Side-chain replacements in a minibinder against a Pseudoprevotella muciniphila AraC family transcriptional regulator

Target sequence: MKIGLRLFYAEKLFLAERYLGTIIRQTSGVTAKEWIDRSILSRIKVDLRHTTKTVAQISEEMNFPNPSFFNKYFKRLTGTTPLHFRTSKD

Starting binder sequence: MSEKEKIKKEKLKILGISFVKTTESFLKKMERVADEGGTLEEFLALEKGLMKFITAVLDLAKKILQ

Here is the predicted structure of the unmutated complex.
Amino acid sequence: MKIGLRLFYAEKLFLAERYLGTIIRQTSGVTAKEWIDRSILSRIKVDLRHTTKTVAQISEEMNFPNPSFFNKYFKRLTGTTPLHFRTSKD
Amino acid sequence: MSEKEKIKKEKLKILGISFVKTTESFLKKMERVADEGGTLEEFLALEKGLMKFITAVLDLAKKILQ
């Protein structure tokens, strides 16, 4: 079964904003986007280091528009490319 | 405001605070596993737990709002 992880988090955080938004905003001080980015980034890092999935496969499974967008996203959040991250332990 | 409405608001406040605290706890653990060399199995268990927690909280919030 395929469920887009980014889509799941986006949908649930949209509902959280609708049902609990004022409380969440007052309690956390972070945006829904930040939580999505943290969860998605952690999953990408694990996929890169603990599986044999290609960058293209990870990009597709995470519902990025294309691998170029995925590379830019990953680099913006981590400062390095997905391929370099996979081959480096640092 | 009626007593019923006060109880509803208090339930939502408690639920919202719990949502934030538990979600943050899951995310910190997931980040530690991803960054510090945990296993794929450990990460996937945390991810599944977070997804189940979010779903359960939102289902409860929806019921409170009805």

All structures and effects described here were computed by structure prediction, and none was measured in the laboratory.

1. When L65K was made in the starting binder, the first template, predicted binding stayed about the same. Leu65, in the second helix, lay against target Tyr19, and lysine kept that contact, presumably through the hydrocarbon part of its side chain. The replacement was not retained.

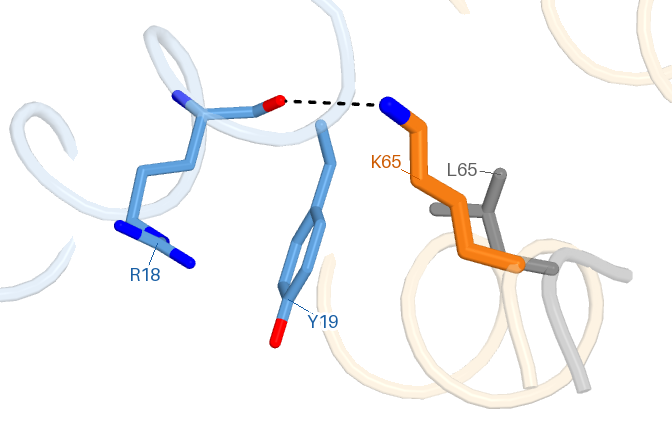
L65K near target Arg18 and Tyr19, with the old side chain in gray, the new one in orange and target residues in blue. These views use one predicted model apiece and draw its polar contacts as dashes; the text follows the consensus of the predictions, so the two can differ.

2. K9E and F43Q were examined together, and predicted binding was diminished. Position 9, in the first helix, had no lasting target contact as either residue. Phe43, in the second, rested on target Ser42, Arg43 and Val46. Glutamine reached the same residues but may have covered them less well than an aromatic ring. The two effects were not separated, and the template was kept.

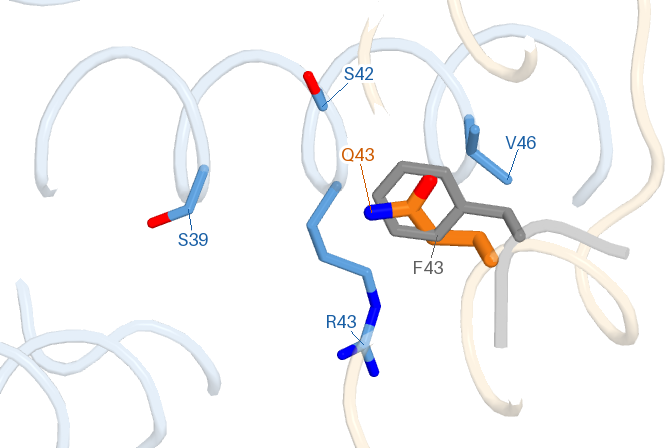
F43Q with target Ser39, Ser42, Arg43 and Val46.

3. The model suggested that E31F left affinity far lower than before. Glu31, in the first helix, had lain along target Arg38 and formed a salt bridge with it. Phenylalanine could offer no such charge pairing, a plausible cause of the loss, although the variant could not be placed reliably on the target. Glu31 was kept.

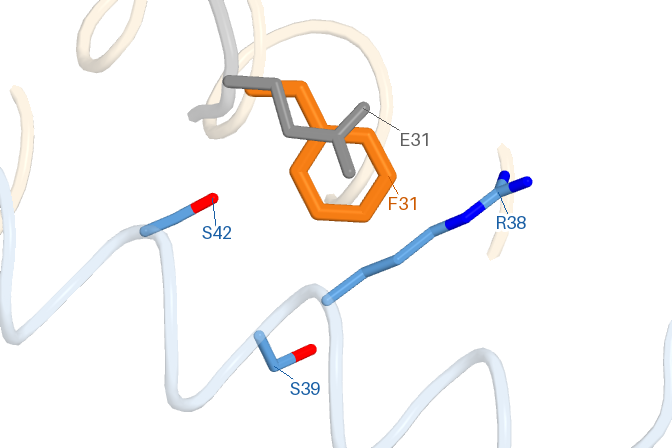
E31F with target Arg38, Ser39 and Ser42.

4. M51F likely left complex formation essentially unaffected. Met51, in the second helix, touched target Leu5 and Phe8, whereas phenylalanine touched Leu5 and Tyr9. Binder Glu24 gained a hydrogen bond to target Trp35, while binder Glu47 lost some packing. Either hydrophobic side chain appeared to suit this nonpolar patch, and the template was unchanged.

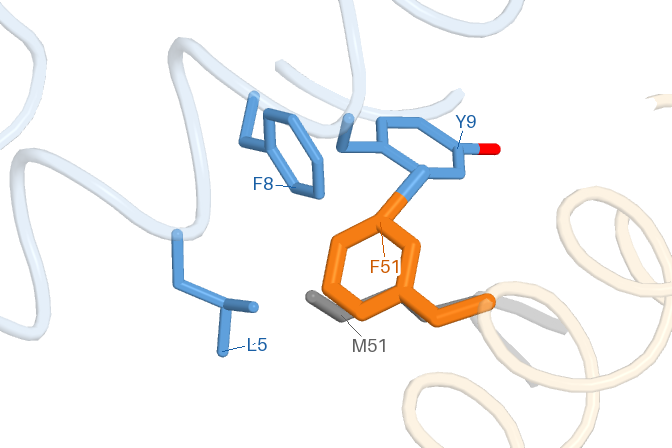
M51F with target Leu5, Phe8 and Tyr9.

5. With K62W in the binder, predicted binding held roughly level. Lys62, in the second helix, had leaned on target Tyr19, but tryptophan found no consistent partner. The lysine contact therefore seemed dispensable, and the large ring brought no evident benefit. It was not adopted.

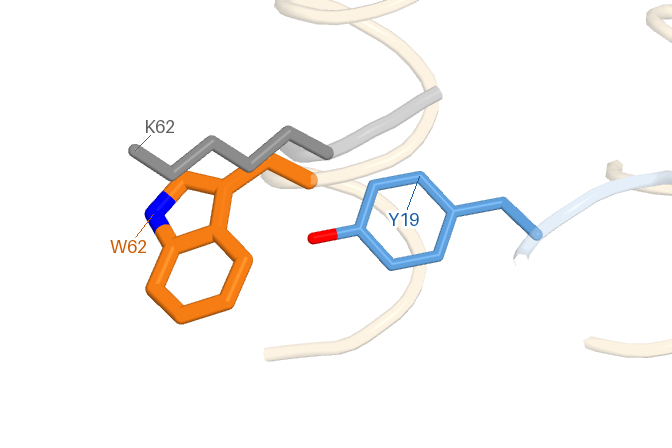
K62W with target Tyr19.

6. I17M and E47L were examined as a pair, and computed binding was sharply diminished. Ile17, in the first helix, had only grazed target Ile23 and Thr27. Glu47, in the second, had contacted target Leu5 and Arg43 and formed a salt bridge with the latter. Removal of that charge was the more obvious suspect, but neither replacement was isolated and no dependable binding geometry emerged. Both were discarded.

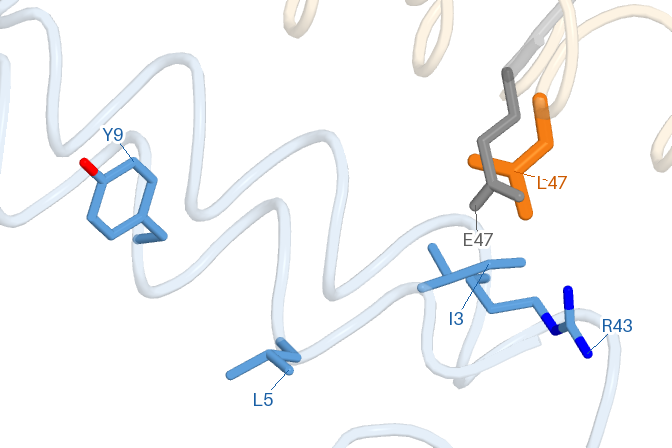
E47L with target Ile3, Leu5, Tyr9 and Arg43.

7. According to the model, E31Y left affinity much lower than the template's. As with phenylalanine, the arrangement of the complex became uncertain. The tyrosine hydroxyl evidently could not stand in for the carboxylate that paired with target Arg38, and the ring may also have been too bulky. Glu31 again remained.

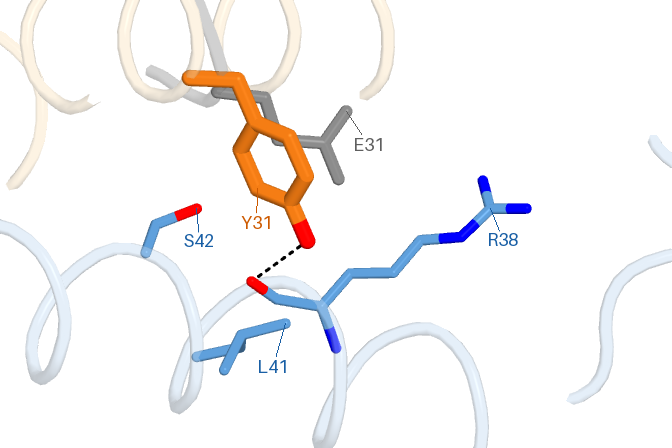
E31Y with target Arg38, Leu41 and Ser42.

8. K62E likely favored complex formation. Glutamate, like lysine, lay against target Tyr19, which now also met binder Leu58. Binder Phe19 gained contact with target Leu20, and binder Glu24 a hydrogen bond to target Trp35, but both had also appeared in variants 4 and 5 without benefit. A carboxylate can accept a hydrogen bond from tyrosine, though the contacts seen here did not fully explain the gain. This variant became the template.

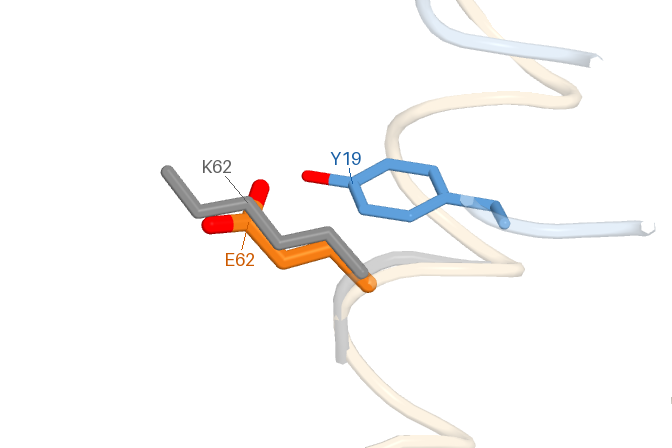
K62E with target Tyr19.

9. When S18K and L40Y were introduced, predicted binding went up. Position 18, in the first helix, had no persistent target contact before or after. Leu40, early in the second helix, had only brushed target Val46 and His50. Tyrosine settled against both, reached Thr51 and hydrogen-bonded to Asp47. A longer side chain with a polar tip plausibly suited this partly polar surface, although a contribution from S18K could not be excluded. Both were carried forward.

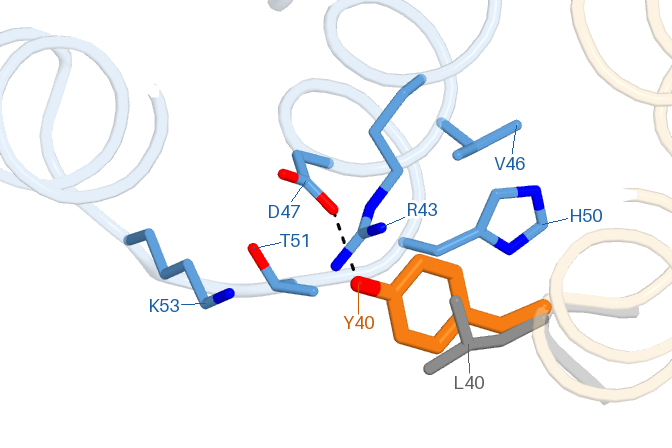
L40Y with target Arg43, Val46, Asp47, His50, Thr51 and Lys53.

10. Y40R and E62Q were examined next, and predicted binding was essentially unaffected. Arg40 preserved the tyrosine's contacts with target Val46, His50 and Thr51 and formed a salt bridge with Asp47, but brought positive charge close to target Arg43 and Lys53. Gln62 made only slight contact with target Tyr19. Gains and losses may have cancelled, and the template kept Tyr40 and Glu62.

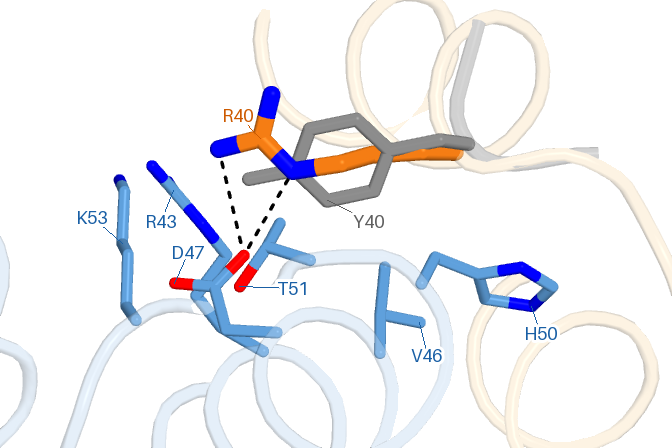
Y40R with target Arg43, Val46, Asp47, His50, Thr51 and Lys53.

11. The model indicated that E31D with G38E left affinity far lower than before. Asp31 hydrogen-bonded to target Ser42 instead of pairing with Arg38, suggesting that reach mattered as well as charge. Gly38, in the loop between the helices, had made a backbone hydrogen bond to target His50. Glutamate lost it, perhaps because the turn needed glycine's flexibility. Either replacement could have been responsible, and neither was kept.

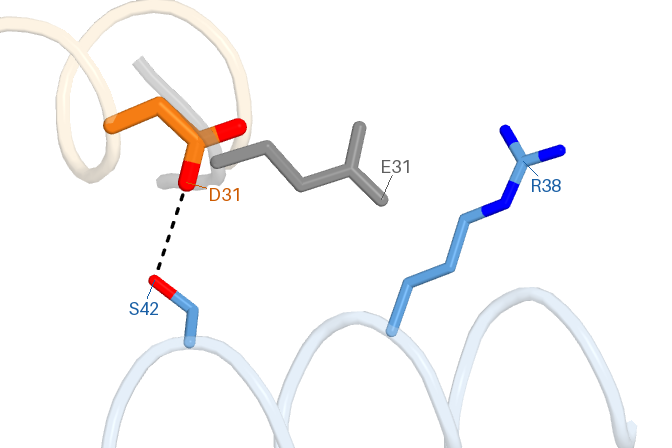
E31D with target Arg38 and Ser42.

12. L27Y combined with Y40W likely disfavored complex formation strongly. Leu27, in the first helix, had nestled against target Trp35, Arg38 and Ser39, where tyrosine may have been too large. Tryptophan at position 40 removed the hydroxyl suited to hydrogen bonding with target Asp47. The variant yielded no trustworthy structure of the complex, so both explanations remained conjecture, and the template stood.

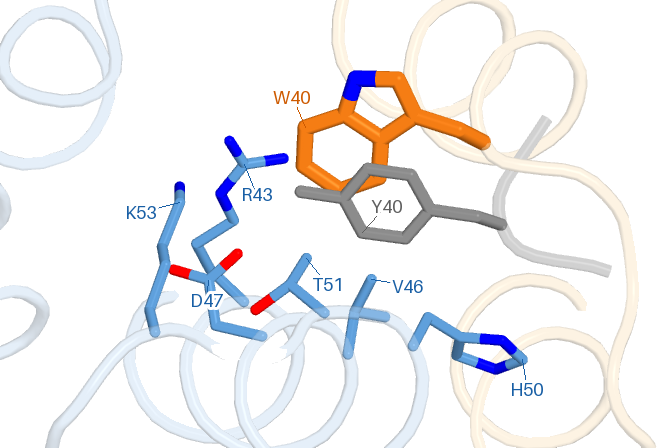
Y40W with target Arg43, Val46, Asp47, His50, Thr51 and Lys53.

13. Once L50F was made, predicted binding rose. In the template, Leu50 of the second helix only skimmed target Tyr9 and Ser39. Phenylalanine made firm contact with Tyr9, as did binder Ile54 one turn along. The larger aromatic side chain probably filled space that leucine had left beside the target ring. This variant became the template.

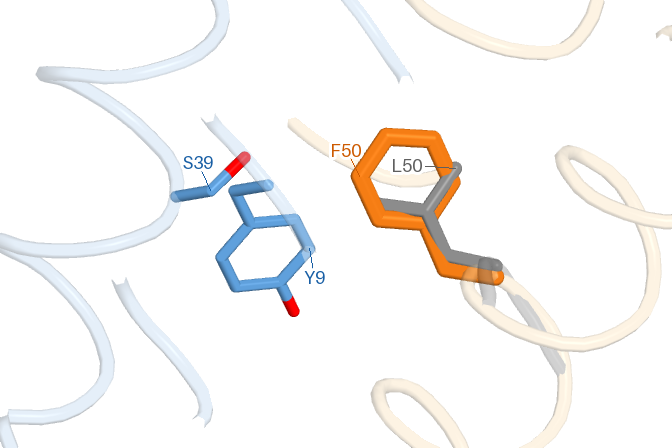
L50F with target Tyr9 and Ser39.

14. L27D was examined on its own, and modelled binding was greatly diminished. Aspartate gave up the leucine's contacts with target Trp35 and Arg38, hydrogen-bonding to Ser39 and forming a salt bridge with Arg43. The binder shifted on the target, and its Phe19 left target Ala16 and Leu20. The new polar bonds apparently could not compensate for a well-fitted hydrophobic side chain. Leu27 was retained.

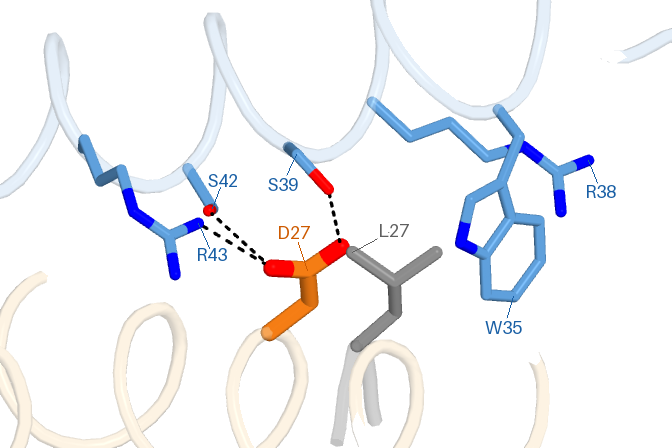
L27D with target Trp35, Arg38, Ser39, Ser42 and Arg43.

15. The model suggested that K13Y with E24Y, both in the first helix, left affinity lower than before. Tyr13 rested on target Ile23, which lysine had scarcely reached. Tyr24 contacted target Val30 but lacked the glutamate's hydrogen bond to Trp35 and salt bridge with Arg38. Those polar losses may have outweighed the added packing, though the replacements were not tested separately. Neither was adopted.

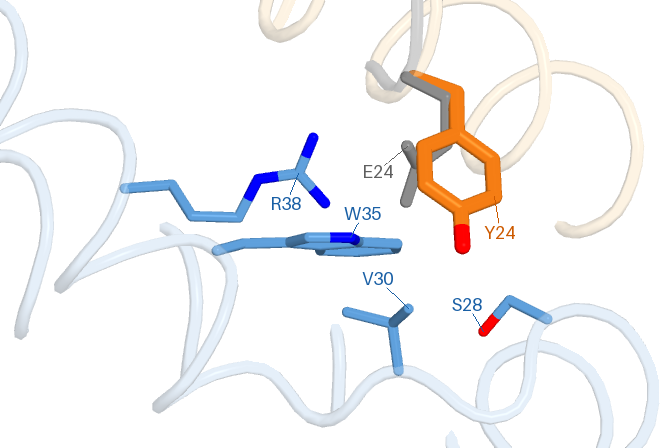
E24Y with target Ser28, Val30, Trp35 and Arg38.

16. A45S together with L65K likely disfavored complex formation. Position 45, in the second helix, had no regular target contact as alanine or serine. Unlike in variant 1, Lys65 left target Tyr19 and only grazed target Leu13 and Glu17, and binder Glu62 also lost its contact with Tyr19. Loosening at this end of the helix could have explained the decline. The template was kept.

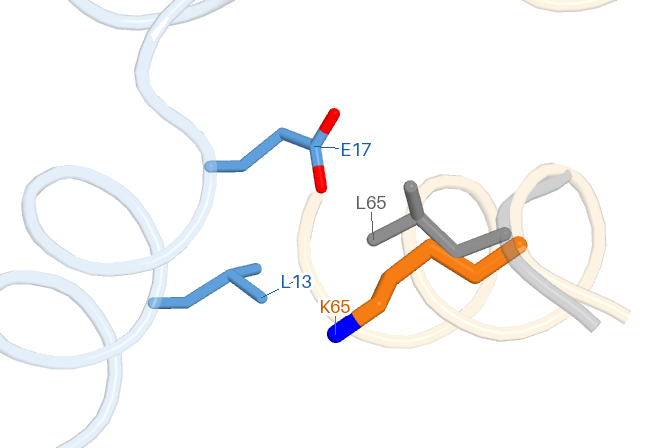
L65K with target Leu13 and Glu17, the old binder being superimposed on the new pose.

17. When A45S alone was made, predicted binding stayed put. Neither side chain engaged the target. This pointed to L65K, alone or in combination with the serine, as the source of the preceding loss. Since the starting binder had tolerated Lys65, its effect seemed to depend on the surrounding sequence. Ala45 remained.

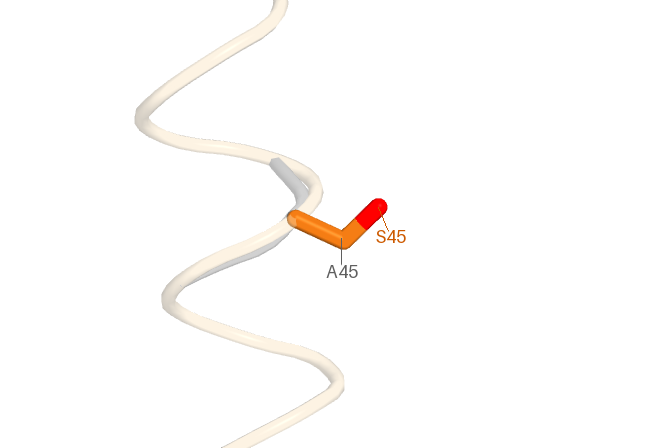
A45S, with no target residue near enough to be drawn.

18. T55S was examined, and computed binding was practically unaffected. Threonine and serine at this position in the second helix both made only glancing contact with target Phe8. The threonine methyl group therefore appeared to contribute little, and the template was unchanged.

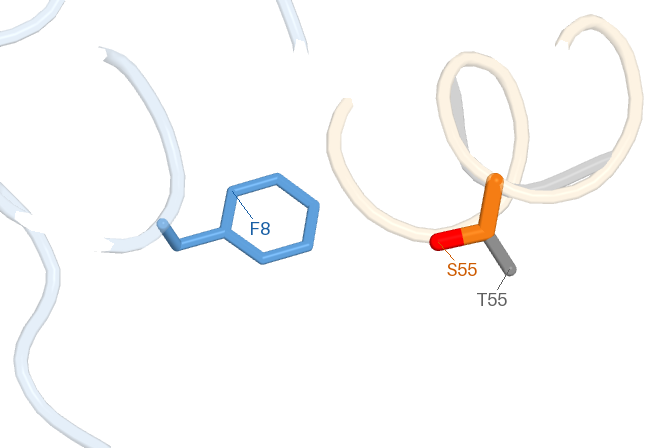
T55S with target Phe8.

19. The model indicated that F43Q with T55Y left affinity far lower than before. Gln43 lost the phenylalanine's hold on target Ser42, Arg43 and Val46, keeping only marginal contact with Val46 and His50. Tyr55 met target Arg6 rather than Phe8. The binder moved, and its Phe19 and Glu24 lost contacts as in variant 14. F43Q had now featured in two weaker predictions, but never alone, and the bulk of Tyr55 may have contributed. Neither replacement was retained.

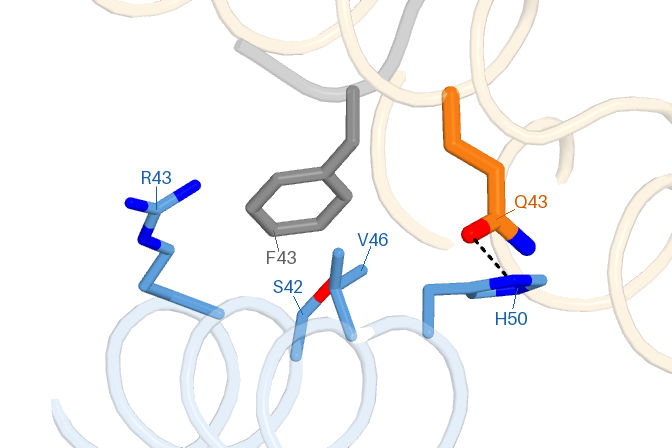
F43Q with target Ser42, Arg43, Val46 and His50.

The best design overall was variant 13, which carried S18K, L40Y, L50F and K62E. Its predicted binding was far better than the starting binder's, and its interface was modelled with confidence.

Final binder sequence: MSEKEKIKKEKLKILGIKFVKTTESFLKKMERVADEGGTYEEFLALEKGFMKFITAVLDLAEKILQ

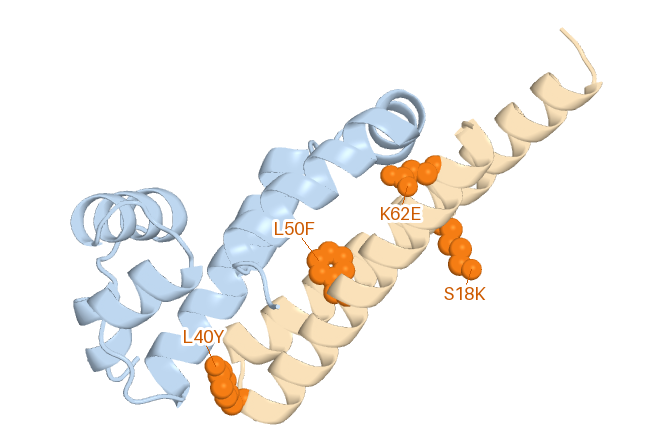
The whole final complex, with the target in pale blue, the binder in pale orange and the side chains that differ from the start as orange spheres.

Taken together, the predictions favored hydrophobic contact along both binder helices, supported by well-placed acidic residues. In the first helix, Phe19, Val20, Thr23 and Leu27 gathered around target Trp35, although of these only Leu27 was varied. Glu24 and Glu31 paired with target Arg38, and position 31 appeared to need both the charge and the length of glutamate. In the second helix, Glu47 paired with target Arg43, with Phe43 alongside.

The predictions also favored a long side chain at position 40 able to bond with target Asp47, phenylalanine at 50 against target Tyr9, and a hydrophobic residue at 51. Near target Tyr19, they favored glutamate at 62, where it formed a hydrogen bond in the final model, and leucine as the safer choice at 65. Serine was tolerated at 45 and 55. The clearest things to avoid were aromatic residues at 31 and aspartate at 27. On the less certain evidence of paired replacements, the predictions also argued against enlarging Leu27, shortening Glu31, or giving up Glu24, Gly38, Phe43 or Glu47.